The binder, a nanobody, covers a largely hydrophobic face of an acyl carrier protein from Actinomycetes, made of several helices and a loop, with acidic side chains along one edge. Everything said here about structures and binding comes from computed predictions, and nothing has been measured.

Target sequence: MRSCAGEDESLDHGGDILDTSFVDLGYDSIALLEAAAFIKREYEVALNDDDIDVQETPQVFLDKVNGVLVRQAAL

Starting nanobody: QVQLQESGGGLVQAGGSLRLSCAASGSVSTILLGGWYRQAPGKEREFVATITVGGRTGYADSVKGRFTISRDNAKNTVYLQMNSLKPEDTAVYYCAVFVLLASPSGSLAFYWGQGTQVTVSS

Predicted structure:
Amino acid sequence: MRSCAGEDESLDHGGDILDTSFVDLGYDSIALLEAAAFIKREYEVALNDDDIDVQETPQVFLDKVNGVLVRQAAL
Amino acid sequence: QVQLQESGGGLVQAGGSLRLSCAASGSVSTILLGGWYRQAPGKEREFVATITVGGRTGYADSVKGRFTISRDNAKNTVYLQMNSLKPEDTAVYYCAVFVLLASPSGSLAFYWGQGTQVTVSS
């Protein structure tokens, strides 16, 4: 079942990759700021630069941004 | 949902070239960050190259000058052009993408592919 499908570690989260910091994944703080700026422009959300930390993991960043997007959509 | 389709791997002679593709299909609005990673047998997965939504790139020292990452935003596709291949480039190559999902959610998600084998013979 899982041996021939592309549904193993690529489903929604790779545990190791989501627990690896952005800097260890090869991104610098400018890359994260650029991504955040894109999100802020596309959704006009109040995403603080203080929420951007390359030493954090993708999971932490996902949770922060998704939380902002959900709260803002409720308005 | 989002599906990643990796392609372009295979067997190539040392000094040769391959181009890997990673196409994101489904509910993808934008690839915010794209990356290629590789894992050789018995070794840990290592970073190869990254690209941002604005086109900024980063490379591991072992591939600088030989590999080029690029993207096609209209196709939601990230590419890795691999030139001057060496036997030590032999690995399974994985694409990983940090995406902004399309409507209705408008949320962030992370996906990575099943991998494509690259084998460089001497």

Residues are numbered sequentially along each chain, without antibody numbering. Every substitution is made in the binder's running best, which at first is the starting nanobody.

## Round 1

Are Arg56 to Phe and Leu100 to Phe together predicted to weaken or strengthen binding?

Result: They weaken it greatly. Arg56 in CDR2 forms a salt bridge with target Asp28, and Leu100 in CDR3 rests against target Phe38 and Tyr43. The variant has no reliable pose. Lost charge pairing or added bulk could be responsible, but the pair cannot be separated.

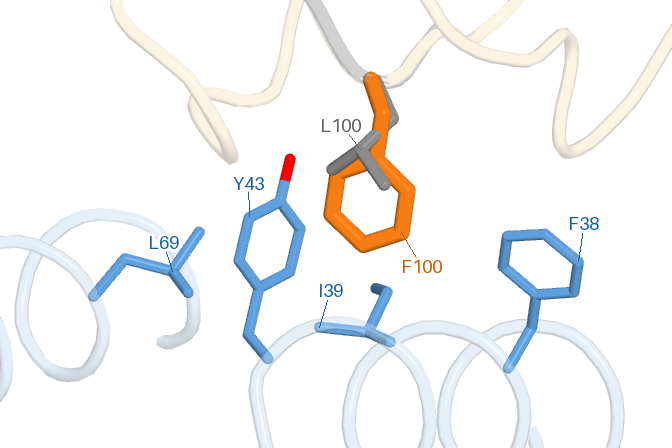
Leu100 to Phe near target Phe38 and Tyr43, overlaid on the earlier pose, with the old side chain gray, the new one orange and target residues blue. Here and below, any dashes link polar atoms that lie close in one sampled model; some don't hold up in repeat predictions, and the text doesn't count them.

## Round 2

How is predicted binding affected by Phe98 to Arg?

Result: Very negatively. Phe98 in CDR3 lies against target Phe22, Phe61 and Leu62, and with arginine the model finds no dependable pose. Burying a charge in this oily patch is probably costly.

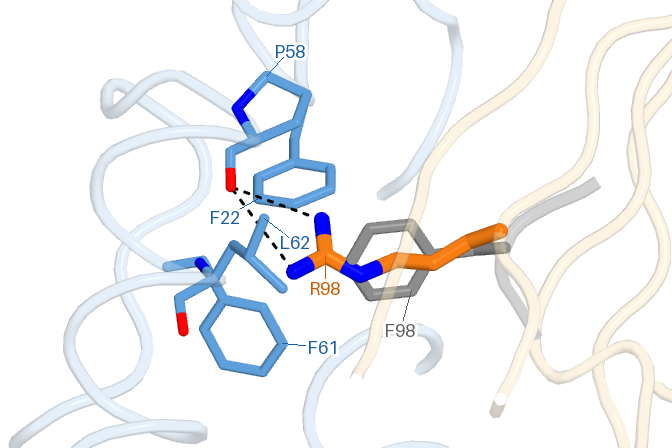
Phe98 to Arg, with target Phe22, Pro58, Phe61 and Leu62.

## Round 3

What do Leu32 to Arg and Leu100 to Pro do to modelled binding?

Result: They weaken it sharply. Binder Leu32 in CDR1 contacts target Phe38 and Ile39, while Leu100 shares Phe38. No convincing pose remains. Arginine brings charge to a nonpolar surface and proline constrains the backbone, so either could be at fault.

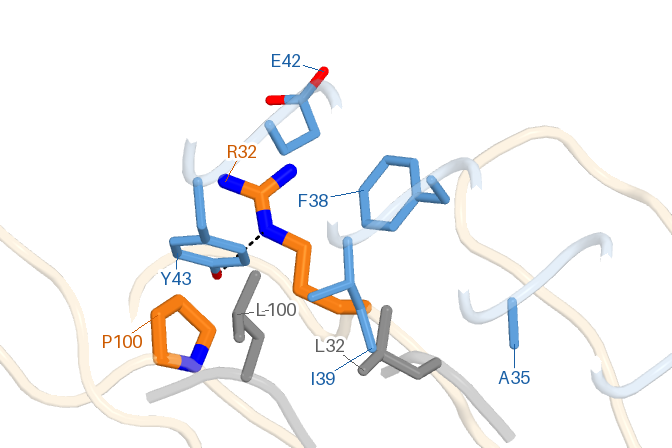
Leu32 to Arg and Leu100 to Pro, with target Phe38, Ile39 and Tyr43.

## Round 4

Would a variant with Ser103 to Gly and Pro104 to Arg be expected to outcompete the running best?

Result: Yes, plausibly it would, and both substitutions are kept. Neither original CDR3 residue has a steady target contact, and the replacements only graze target Tyr43. Contacts do not explain the gain, although the pair may let the loop settle more comfortably.

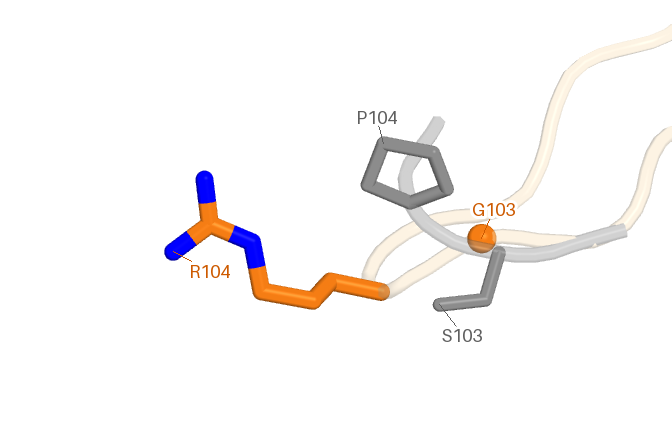
Ser103 to Gly and Pro104 to Arg, with no target residue near enough to be drawn.

## Round 5

Do Val53 to Met and Ala96 to Phe reduce predicted affinity?

Result: Yes, they reduce it. In CDR2, Val53 touches target Glu34 and Phe38, whereas methionine keeps only Phe38. In CDR3, Ala96 just brushes target Ile17, while phenylalanine reaches Ile17, Leu25 and Tyr27. However, binder Tyr37 loses its hydrogen bond to the target's Leu25 backbone, so the extra packing may come at the cost of fit.

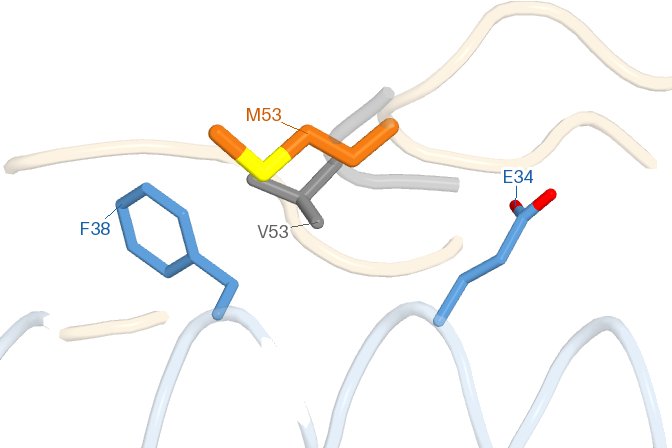
Val53 to Met, with target Glu34 and Phe38.

## Round 6

Is Leu33 to Tyr predicted to weaken or strengthen binding?

Result: It weakens it greatly. Binder Leu33 in CDR1 nestles against target Tyr27 and Ala31, and the tyrosine variant yields no trustworthy pose. A larger ring with a polar tip may not fit there.

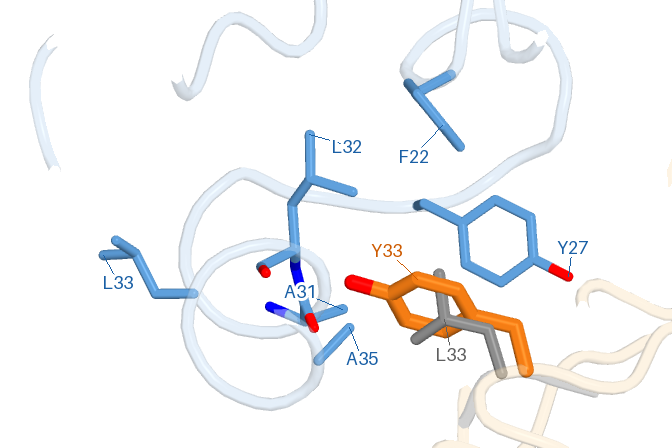
Leu33 to Tyr, with target Phe22, Tyr27, Ala31 and Ala35.

## Round 7

How is modelled binding affected by Gly35 to Val and Thr50 to Trp?

Result: Very negatively. Valine in CDR1 presses on target Tyr27, which glycine hardly reaches. Tryptophan in CDR2 keeps threonine's contacts with target Gly26 and Tyr27, adding Ala31 and a hydrogen bond to the Gly26 backbone. But the pose shifts, and binder Gly34 and Tyr37 lose their hydrogen bonds to target Tyr27 and Leu25, which suggests crowding.

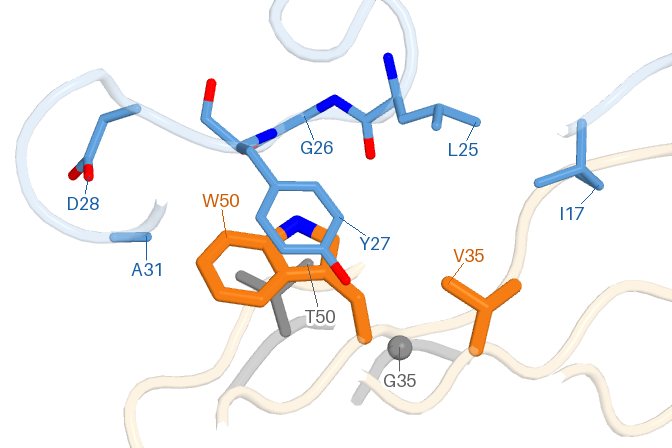
Gly35 to Val and Thr50 to Trp, with target Leu25, Gly26, Tyr27 and Ala31.

## Round 8

What does Gly34 to Ala do to predicted binding?

Result: It strengthens binding and is carried forward. This CDR1 position keeps its backbone hydrogen bond to target Tyr27, and binder Leu100 gains contact with target Ile39. Alanine makes no new contact itself, but being less flexible than glycine, it may steady the bonded backbone.

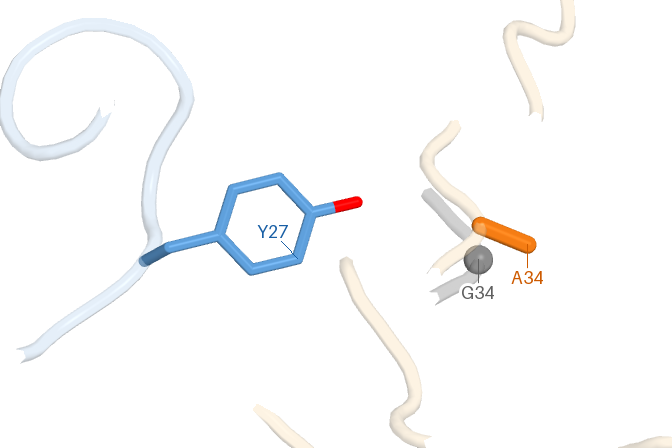
Gly34 to Ala, with target Tyr27.

## Round 9

Would the Leu33 to Thr variant be expected to outcompete the running best?

Result: No, plausibly it would lose by a wide margin. Binder Leu33 now sits against target Tyr27 and Ala35, and threonine leaves no credible pose. Its short, polar, branched side chain probably fills the space poorly.

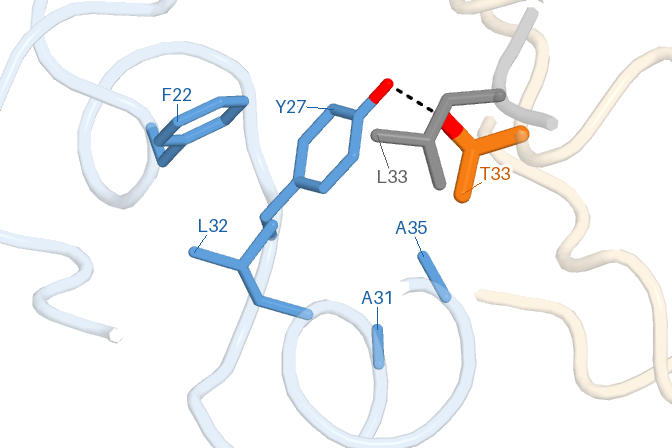
Leu33 to Thr, with target Phe22, Tyr27, Ala31 and Ala35.

## Round 10

Does Gly35 to Lys reduce predicted affinity?

Result: Yes, severely. Where glycine only skims target Tyr27, lysine contacts target Leu25 and hydrogen-bonds to its backbone. Binder Tyr37 loses its own bond to that backbone, as it does in the variant containing Val35, and binder Thr50 parts from target Gly26. There seems to be little room for a side chain here.

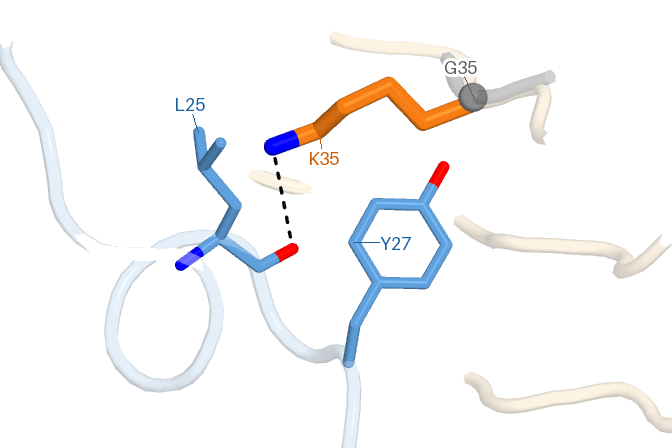
Gly35 to Lys, with target Leu25 and Tyr27.

## Round 11

Is Leu33 to Asn predicted to weaken or strengthen binding?

Result: It weakens it greatly. Asparagine keeps leucine's contact with target Tyr27 but not with Ala35. Binder Ala34 loses its hydrogen bond to Tyr27, and binder Thr50 comes away from target Gly26 and Tyr27. A polar amide seems a poor anchor at this site.

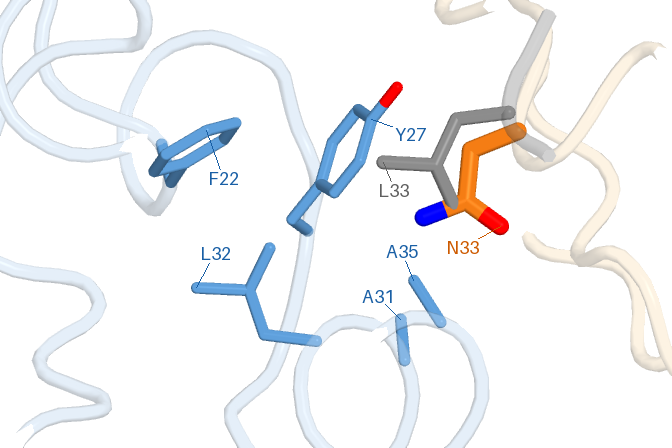
Leu33 to Asn, with target Phe22, Tyr27, Ala31 and Ala35.

## Round 12

How is modelled binding affected by Phe98 to Leu?

Result: Positively, and this becomes the running best. Phenylalanine here touches target Phe22, Pro58 and Leu62, while leucine touches only Phe61. Among other shifts, binder Leu33 reaches target Phe22 and binder Arg56 adds a salt bridge to target Glu34. Unlike arginine, leucine keeps the site nonpolar, and its smaller size may let neighbors seat better.

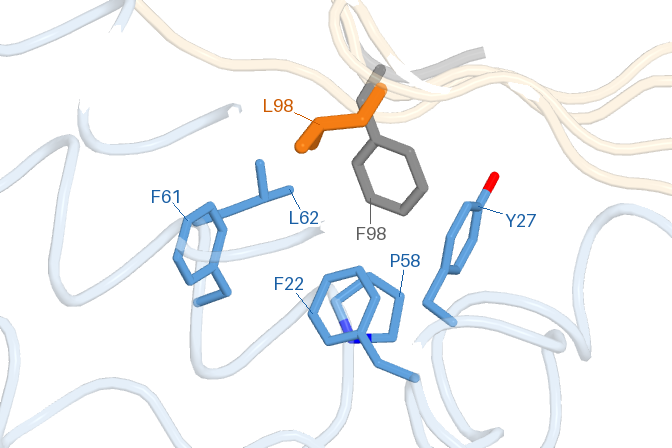
Phe98 to Leu, with target Phe22, Pro58, Phe61 and Leu62.

## Round 13

What does Leu33 to Ile do to predicted binding?

Result: It weakens binding drastically. Isoleucine retains target Tyr27 and Ala31 but trades Phe22 for Ala35, and the hydrogen bonds from binder Ala34 to target Tyr27 and binder Arg45 to target Thr20 disappear. Since tyrosine, threonine and asparagine also fare badly, leucine's shape appears to matter as well as its hydrophobicity.

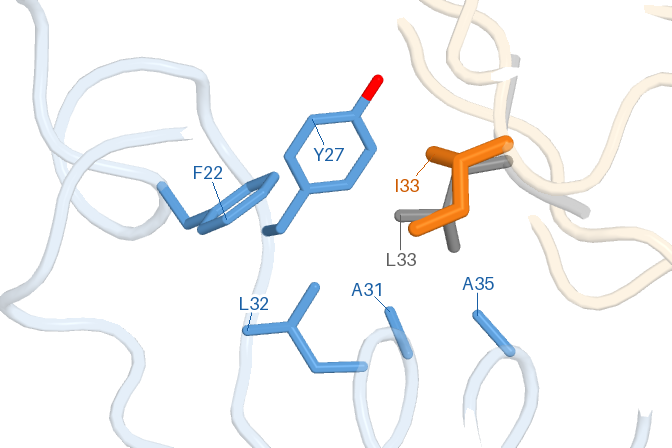
Leu33 to Ile, with target Phe22, Tyr27, Ala31 and Ala35.

## Round 14

Would a variant with Leu32 to Phe and Leu100 to Asn be expected to outcompete the running best?

Result: No, plausibly it would lose heavily. Phe32 keeps target Phe38 and Ile39 but loses Ala35. Asn100 hydrogen-bonds to target Glu42 and Tyr43 but gives up Phe38, as does binder Thr30. The new bonds may not repay the lost nonpolar cover, though neither substitution is tested alone.

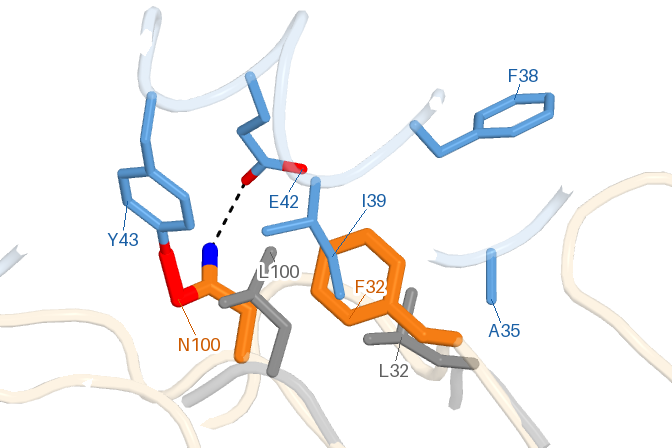
Leu32 to Phe and Leu100 to Asn, with target Phe38, Ile39, Glu42 and Tyr43.

## Round 15

Does Thr52 to Lys reduce predicted affinity?

Result: Yes, it reduces it. Thr52 in CDR2 touches target Ala31 and hydrogen-bonds to Glu34. Lysine lies along target Tyr27 and Ala31 without pairing with Glu34, and binder Gly54 also loses its backbone bond to that glutamate. A well-placed hydroxyl seems more useful here than a long, charged chain.

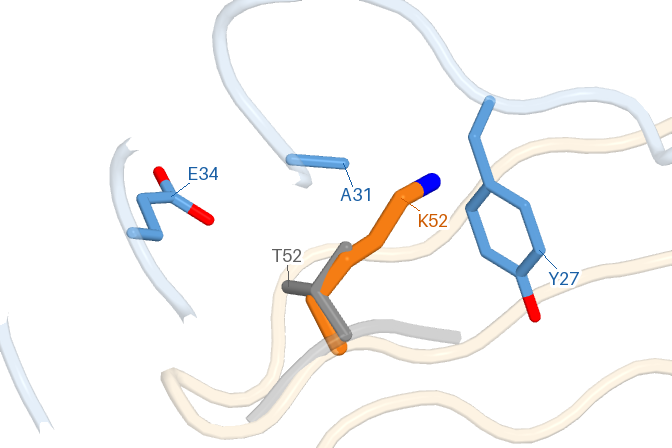
Thr52 to Lys, with target Tyr27, Ala31 and Glu34.

## Round 16

Is Leu108 to Glu predicted to weaken or strengthen binding?

Result: It weakens it greatly. Leu108 in CDR3 sits among target Ile39, Phe61, Leu62 and Val65, with a backbone hydrogen bond to Asn66. Glutamate preserves all of this except the Phe61 contact, so the likely cost is burying a negative charge among hydrocarbons.

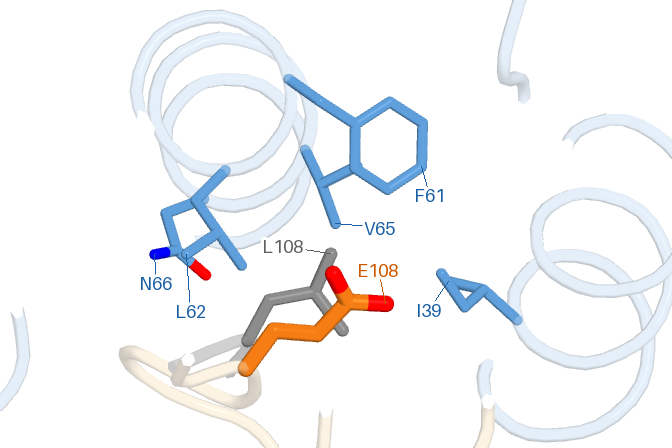
Leu108 to Glu, with target Ile39, Phe61, Leu62, Val65 and Asn66.

## What the predictions favor

The best design overall comes from round 12 and carries Gly34 to Ala, Phe98 to Leu, Ser103 to Gly and Pro104 to Arg. It is predicted to bind far better than the start, with a confidently modelled interface in which Gly103 forms a backbone hydrogen bond to target Tyr43.

Final nanobody: QVQLQESGGGLVQAGGSLRLSCAASGSVSTILLAGWYRQAPGKEREFVATITVGGRTGYADSVKGRFTISRDNAKNTVYLQMNSLKPEDTAVYYCAVLVLLAGRSGSLAFYWGQGTQVTVSS

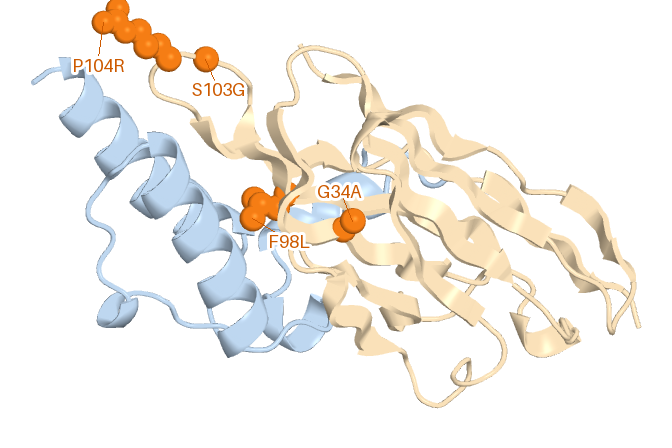
The final complex, with the target pale blue, the binder pale orange and the changed side chains as orange spheres.

The predictions favor nonpolar side chains over the target's helices. Binder Leu33 fits against target Phe22, Tyr27 and Ala31, and outperforms every replacement tried. Binder Leu98 and Leu108 cover the patch around target Phe61. Binder Leu32 and Leu100 cover target Phe38, though the evidence for them comes only from paired substitutions.

Near target Leu25 to Tyr27, the models prefer small binder residues, alanine at 34 and glycine at 35, with the hydrogen bonds from binder Ala34 and Tyr37 intact. Polar groups suit the acidic edge, where binder Thr52 and the Gly54 backbone bond to target Glu34, and binder Arg56 pairs with Asp28 and Glu34.

The changes to avoid are charge at binder positions 98 and 108, bulk at 35, and new contacts that displace these existing hydrogen bonds.